# A nanobody against a Methanoculleus UPF0033 domain-containing protein

The surface this nanobody covers on the UPF0033 domain-containing protein from Methanoculleus is one face of a helix, with a neighbouring loop and strand. Hydrophobic side chains lie there among acidic and basic ones.

Target sequence: MYADLTADCIGACEAPMLIVKEMFGRLKKGQVLQVETDKPGVVQDVTSWAESQGFSIEEQLKNAGVTTLYIRKTAEWSEEQEKTVQTAEQRR

Starting nanobody: QVQLQESGGGLVQAGGSLRLSCVASGRTDDIFIMVWFRQAPGKERKFVAAIAELGSGEAESVKGRFTISRDNAKNTVHLQMNSLKPEDTAVYYCHSRGLRTSRHYWGKGTQVTVSS

Structure prediction before any mutation:
């Protein structure tokens, strides 16, 4: 699947969720972020974050221990929208 | 092309403090994250802290003792290291990534030695 940006989290990957959020925020609506990782925890964290923001994984591939996730920015997403969602969840 | 230069390392007694700096120069318009790693002799390079526009974070092993920050210029980041322990002894590396180029940039490192 085509991707507009790639978050490379194979091997020594620092702060994977910060990288993913920064890159996703820079996408235009309709564009795709590819996330590559050899860490099951990163797969879980990215999937959970995307769902919490109202996005799903459009495609997930696994080859030779590397998982590749594709997330399409189907609606506008920004730091402000993330804060609004997180605040609502915390109040519940 | 980006150059990263660390400074602020040295020898300090346990319980002491140090403040590391990393200055980025060159084509800095593509970089989007600044990271500190450390590597003790014979060990793997390990994550210490990272900062980007949306936020920052420190590794659990240093949380509450180390704080990453960025000055207003955005080309310089700092690592404030408090309550230092002998196990913090390592070479500390500054690291960054290109958003669209997918390039990784590393500094030469600065030695931090914590004596008991």
């Amino acid at each position: 699947m085509y991707a507009d940006l790639t978050a490379d989290c194979i091997g020594a990957c620092e702060a994977p969720m910060l990288i993913v959020k920064e890159m996703f925020g820079r996408l235009k609506k309709g564009q795709v972020l590819q996330v590559e990782t050899d860490k099951p925890g990163v797969v879980q964290d990215v999937t959970s974050w995307a769902e919490s923001q109202g996005f799903s994984i459009e495609e997930q591939l696994k080859n030779a221990g590397v998982t590749t996730l594709y997330i399409r920015k189907t609606a506008e997403w920004s730091e402000e929208q993330e804060k609004t969602v997180q605040t609502a969840e915390q109040r519940r | 092309q980006v150059q990263l230069q660390e400074s602020g390392g040295g020898l300090v007694q346990a319980g002491g403090s140090l403040r590391l700096s990393c200055v980025a120069s060159g084509r800095t318009d593509d970089i989007f994250i600044m990271v500190w790693f450390r590597q003790a002799p014979g060990k793997e390079r390990k994550f210490v802290a990272a900062i980007a526009e949306l936020g920052s974070g420190e590794a659990e092993s240093v949380k509450g003792r180390f704080t990453i920050s960025r000055d207003n210029a955005k080309n310089t980041v700092h690592l404030q290291m408090n309550s230092l322990k002998p196990e913090d002894t390592a070479v500390y590396y500054c690291h960054s990534r290109g958003l669209r180029t997918s390039r990784h940039y590393w500094g030469k490192g600065t030695q931090v030695t914590v004596s008991s």

Numbering is sequential along each chain, not by an antibody scheme. All structures and binding effects here are computed rather than measured, and may be mistaken. Each mutant is compared with its parent, the best design up to that point.

At the start, the binder's Phe32 and Ile33 in CDR1 and Ala52 and Leu54 in CDR2 cover the target helix from Leu18 to Met23. CDR3 reaches target Leu5 and Asp8, while framework Phe37 and Phe47 lie against target Glu14.

## The helix face and the Asp8 strand

With Leu54 to Ala in CDR2 and Arg97 to Glu in CDR3, predicted affinity is far lower. No reliable pose emerges. In the parent, Leu54 rests on target Lys21, Glu22 and Trp77, while Arg97 hydrogen-bonds to the backbone of target Asp8 and lies against Ile19. Alanine offers less surface, and glutamate would bring negative charge toward Asp8, but either could be responsible.

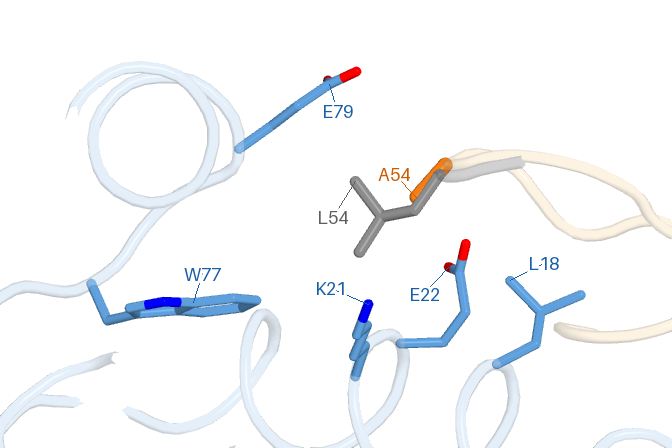
Leu54 to Ala, laid onto the parent's pose near Lys21, Glu22 and Trp77, with the old side chain gray, the new one orange and target residues blue. Here and below, any dashes link polar atoms that lie close in one sampled model; the description keeps to bonds found in a majority of the models.

Arg97 to Tyr with His104 to Asp, both in CDR3, also scores far below the parent. The complex cannot be placed with confidence. Tyrosine may not reproduce arginine's bond to the target backbone, and aspartate adds like charge where His104 only grazes target Asp8.

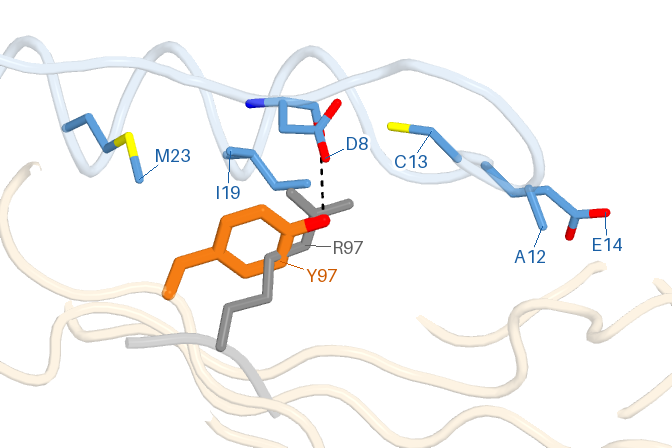
Arg97 to Tyr, with target Asp8, Ala12 and Ile19.

Changing Ile33 to Lys in CDR1 makes the modelled interaction much weaker. Isoleucine sits against target Leu18, whereas the mutant has no dependable pose. Burying a charge against this hydrophobic patch is the likely cost.

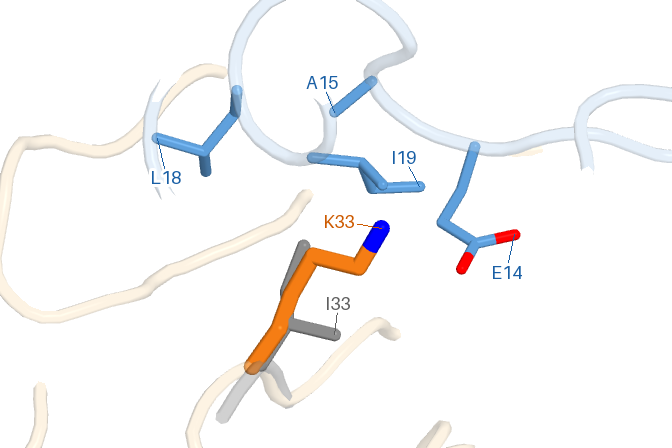
Ile33 to Lys, laid onto the parent's pose beside target Leu18 and Ile19.

Val35 to Leu, also in CDR1, leaves predicted affinity about the same. Neither side chain keeps a contact with the target, and valine stays.

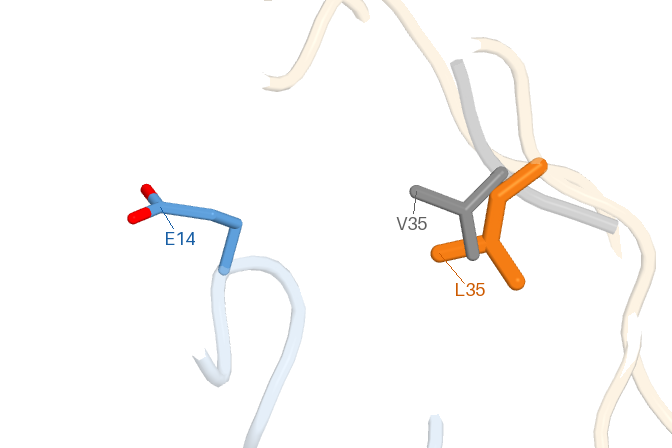
Val35 to Leu, with target Glu14.

## Around Glu14 and Glu22

The mutant combining Leu54 to His with His95 to Lys in CDR3 scores level with the parent. Histidine keeps the backbone hydrogen bond to target Glu22, adds another bond to it, and trades Lys21 and Trp77 for Glu79. Lys95 forms a salt bridge with target Glu14 where His95 had no lasting contact. However, the pose shifts and Arg97 leaves target Ile19, so gains and losses may cancel. Neither mutation is kept.

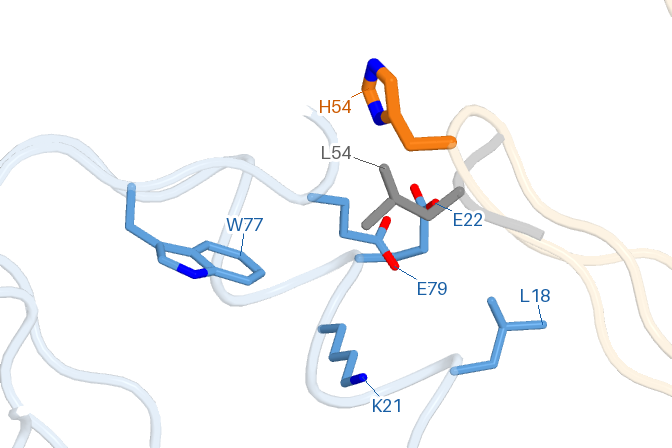
Leu54 to His, with target Lys21, Glu22, Trp77 and Glu79.

Ser56 to Tyr together with Gly57 to Lys, in CDR2, is expected to give a stronger binder. Neither original residue holds a steady contact. In a shifted pose, Tyr56 leans on target Arg91 and hydrogen-bonds to it, while Lys57 bonds to the backbone of target Glu14 and rests on Ala15. The longer side chains seem to extend the loop's reach, and this mutant becomes the parent.

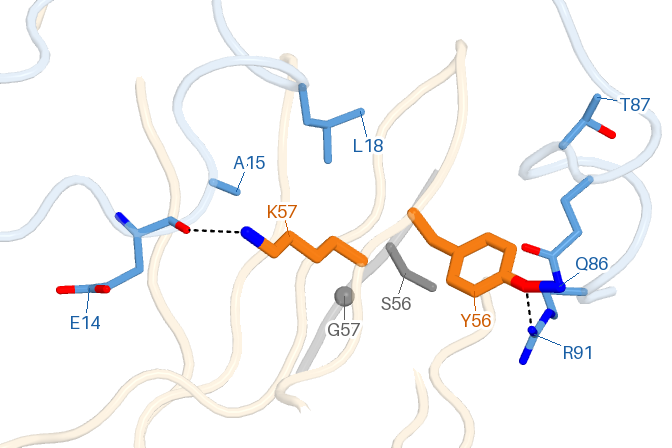
Ser56 to Tyr and Gly57 to Lys, with target Glu14, Ala15 and Arg91.

## The CDR2 and CDR3 flanks

Predicted affinity is much lower with Glu58 to Pro in CDR2 and Leu99 to Arg in CDR3. No convincing pose remains. Leu99 normally lies against target Leu5, Met23 and Arg26, where arginine would meet both hydrophobic surface and like charge. Glu58 has no stable contact, but proline could distort the backbone beside Lys57.

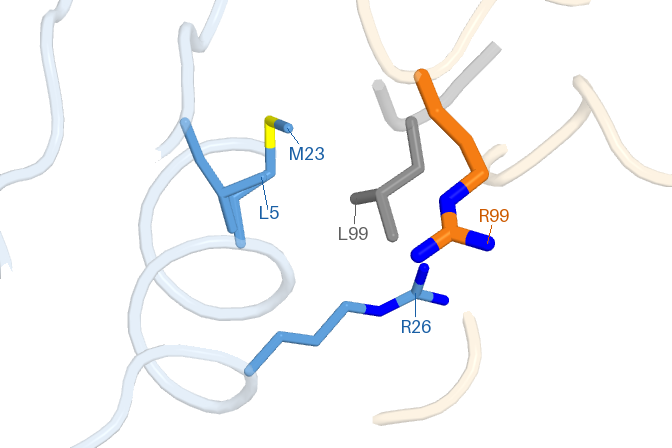
Leu99 to Arg, with target Leu5, Met23 and Arg26.

Thr101 to Ser in CDR3 makes no real difference to the modelled interaction. Neither residue engages the target, and the parent is unchanged.

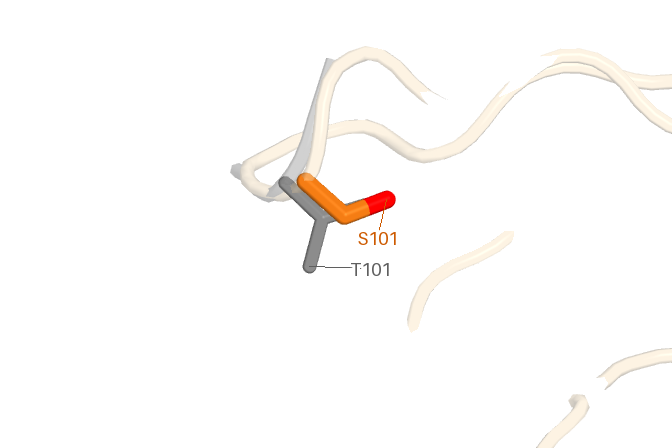
Thr101 to Ser, with no target residue close enough to be drawn.

Mutating Tyr56 to Arg and Lys57 to Tyr gives a design that scores below the parent. The pose moves, position 56 loses target Arg91, and Tyr57 only brushes target Ala15, without the bond to Glu14. Repulsion between the arginines and the loss of lysine's hydrogen bond are both plausible causes.

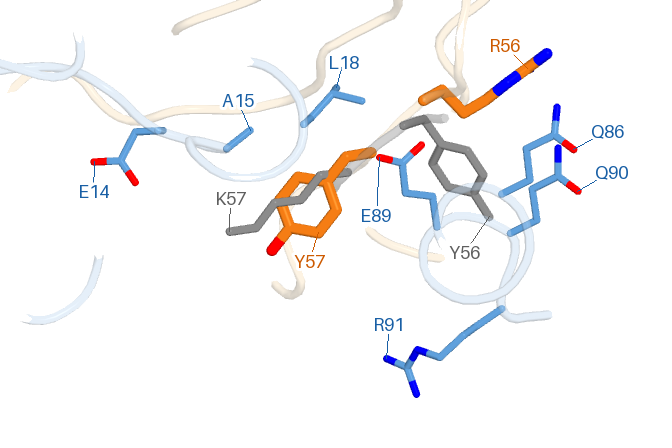
Tyr56 to Arg and Lys57 to Tyr, with target Glu14, Ala15 and Arg91.

## Positions 54 and 56 and the helix beside them

Phe32 to Gln with Leu54 to Ser is expected to be a much weaker binder. Phenylalanine spans target Ile19, Glu22 and Met23; glutamine keeps only Met23 and turns to hydrogen-bond with the Asp8 backbone. Serine bonds to Glu22 but gives up leucine's packing, and binder Leu99 loses target Leu5 and Arg26. Arg97 gains a salt bridge with target Asp8 and a bond to the Ala12 backbone, yet the new polar contacts apparently cannot replace the lost packing.

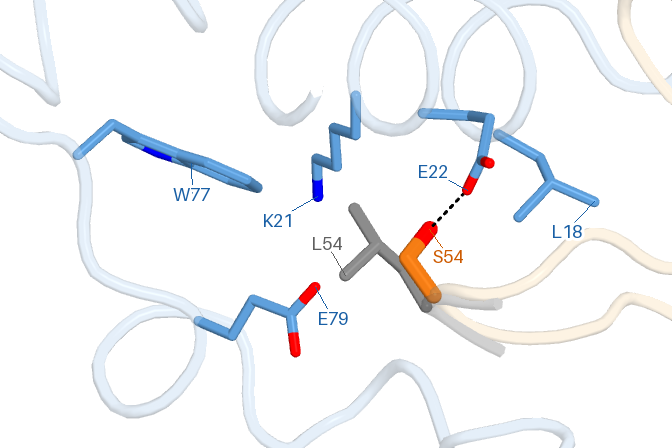
Leu54 to Ser, with target Lys21, Glu22, Trp77 and Glu79.

With Tyr56 to Gln, predicted affinity is essentially unchanged. The contacts with target Arg91 disappear at no clear cost, which suggests that Lys57 accounts for more of the earlier gain. Tyrosine is retained.

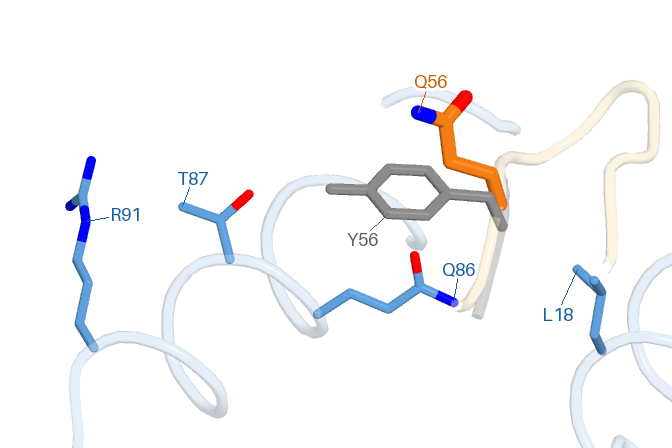
Tyr56 to Gln, with target Thr87 and Arg91.

For Leu54 to His alone, the modelled interaction gets stronger. Histidine gives up leucine's packing on target Lys21, Trp77 and Glu79, but still lies against Glu22, keeps the backbone bond and adds a further hydrogen bond to it. Binder Glu53 gains a salt bridge with target Arg26, though it also nears the like charge of Glu22. A ring that both packs and donates a hydrogen bond seems to suit this acidic spot. The earlier, neutral His54 mutant also carried Lys95 and had a different parent. His54 is carried forward.

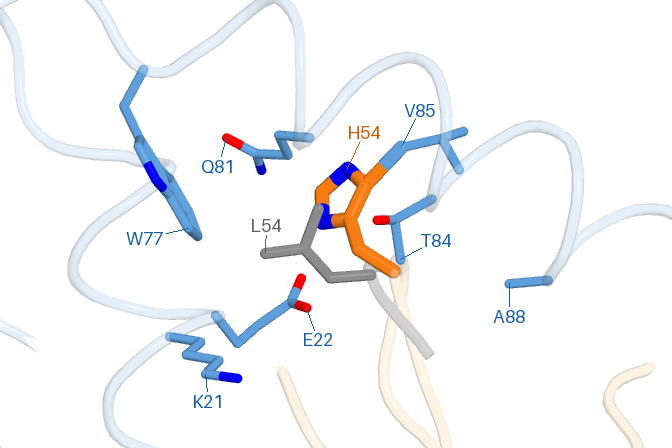
Leu54 to His, with target Lys21, Glu22 and Trp77.

## CDR1 and the neighbouring loops

Phe32 to Leu with Ile33 to Thr lowers predicted affinity. Leucine reaches the same target residues as phenylalanine, but threonine only skims Leu18 and Ile19, which isoleucine covers, and binder Lys57 loses its bond to target Glu14. Thinner hydrophobic packing is a reasonable explanation.

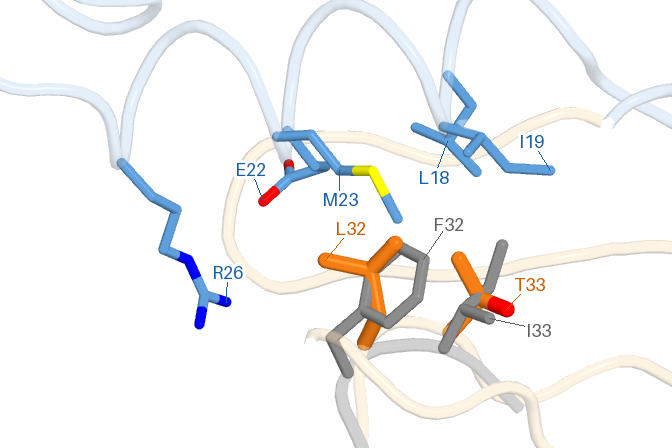
Phe32 to Leu and Ile33 to Thr, with target Leu18, Ile19, Glu22 and Met23.

The pairing of Phe32 to Gln and Ile33 to Tyr scores far below the parent. It yields no trustworthy pose. Glutamine removes the ring that covers target Ile19 and Met23, and tyrosine may be too bulky for isoleucine's place against Leu18.

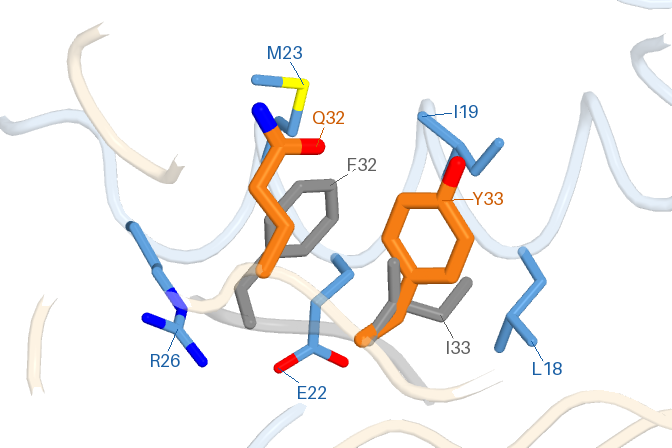
Phe32 to Gln and Ile33 to Tyr, laid onto the parent's pose near target Leu18, Ile19 and Met23.

Under Phe32 to Met and Gly55 to Ala, the modelled interaction gets far weaker. The pose is again unresolved. Methionine is hydrophobic but lacks the flat ring. Gly55, in CDR2, passes close to target Leu18, Glu22 and Ala88, so even a methyl group might crowd the interface or strain the loop.

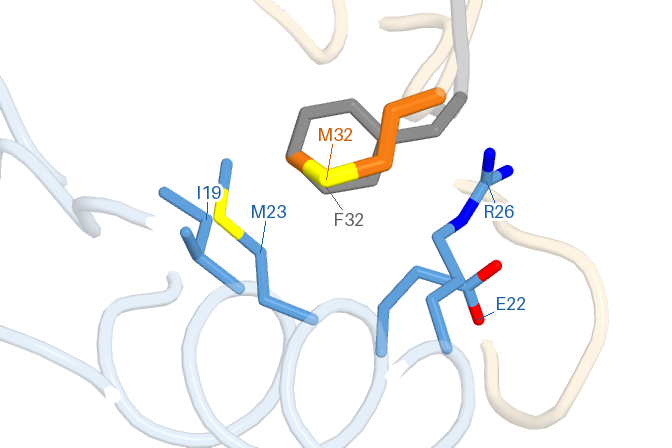
Phe32 to Met, with target Ile19, Glu22 and Met23.

Gly98 to Ser with Thr101 to Ser, both in CDR3, raises predicted affinity. The contacts do not explain why: neither position holds the target before or after, and Tyr56 loses its hydrogen bond to target Arg91. Since Thr101 to Ser was neutral in an earlier parent, Ser98 may be steadying the loop, though it is never tested alone. Both serines are kept.

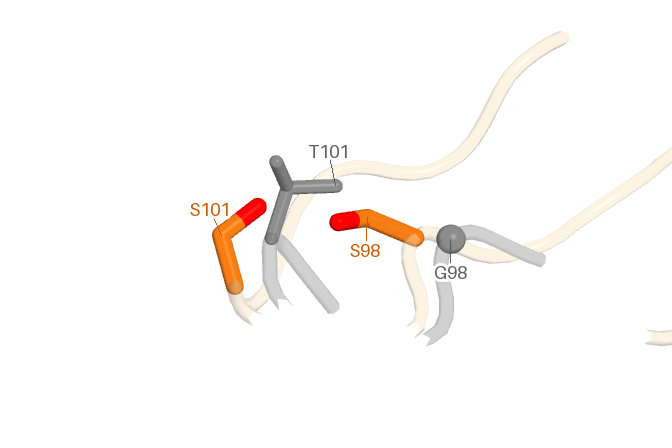
Gly98 to Ser and Thr101 to Ser, with no target residue near enough to be drawn.

Phe32 to Leu with Ala50 to Ser in CDR2 is expected to bind much more weakly. Leucine keeps target Glu22 and Met23 but loses Ile19, which binder Arg97 picks up, and Leu99 comes off Met23. Position 50 makes only glancing contact with target Ala15 and Leu18 either way. Poorer coverage of the helix may be the cause, but a hydroxyl beside Leu18 could contribute.

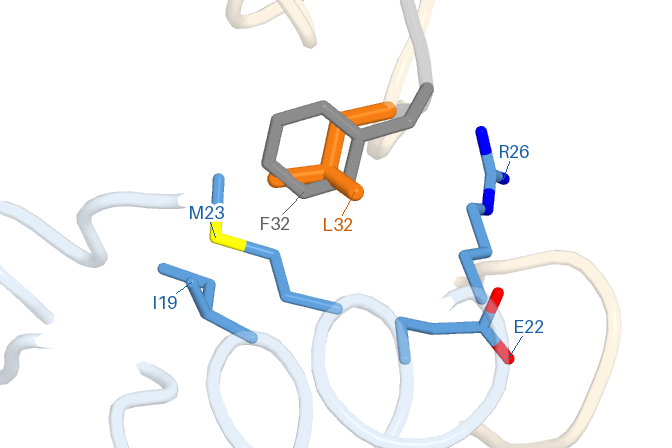
Phe32 to Leu, with target Ile19, Glu22 and Met23.

## What this surface wants

The best design carries His54, Tyr56, Lys57, Ser98 and Ser101. It scores far above the starting nanobody, and its interface is predicted with confidence.

Final nanobody: QVQLQESGGGLVQAGGSLRLSCVASGRTDDIFIMVWFRQAPGKERKFVAAIAEHGYKEAESVKGRFTISRDNAKNTVHLQMNSLKPEDTAVYYCHSRSLRSSRHYWGKGTQVTVSS

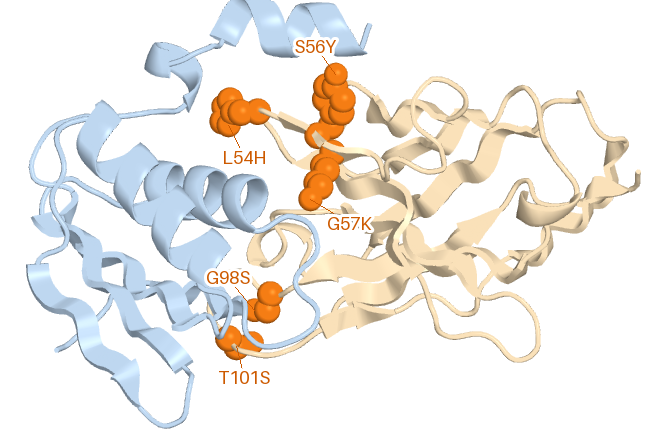
The whole final complex, with the target pale blue, the binder pale orange and the side chains that differ from the start as orange spheres.

The predictions favor a hydrophobic centre, with binder Phe32 over target Ile19, Glu22 and Met23, Ile33 over Leu18 and Ile19, and Leu99 against Leu5 and Met23. Binder Ala52, Phe47 and Arg100 also pack against the target but were never varied. Every mutant replacing Phe32 scores lower, although each carries a second mutation.

Around that centre, the predictions favor hydrogen-bond donors that also have reach or bulk: binder His54 at target Glu22 and Glu79, Lys57 at the Glu14 backbone, and Arg97 at the Asp8 backbone. Serines at binder positions 98 and 101 are favored as a pair, and position 56 accepts tyrosine or glutamine.

The clearest thing to avoid is lysine at binder position 33. Paired mutations also argue, less firmly, against arginine at 99, replacing Arg97, shrinking position 54, and disturbing CDR2 at Gly55 or Glu58. On this surface, the predictions do not reward new polar contacts gained at the expense of the central packing.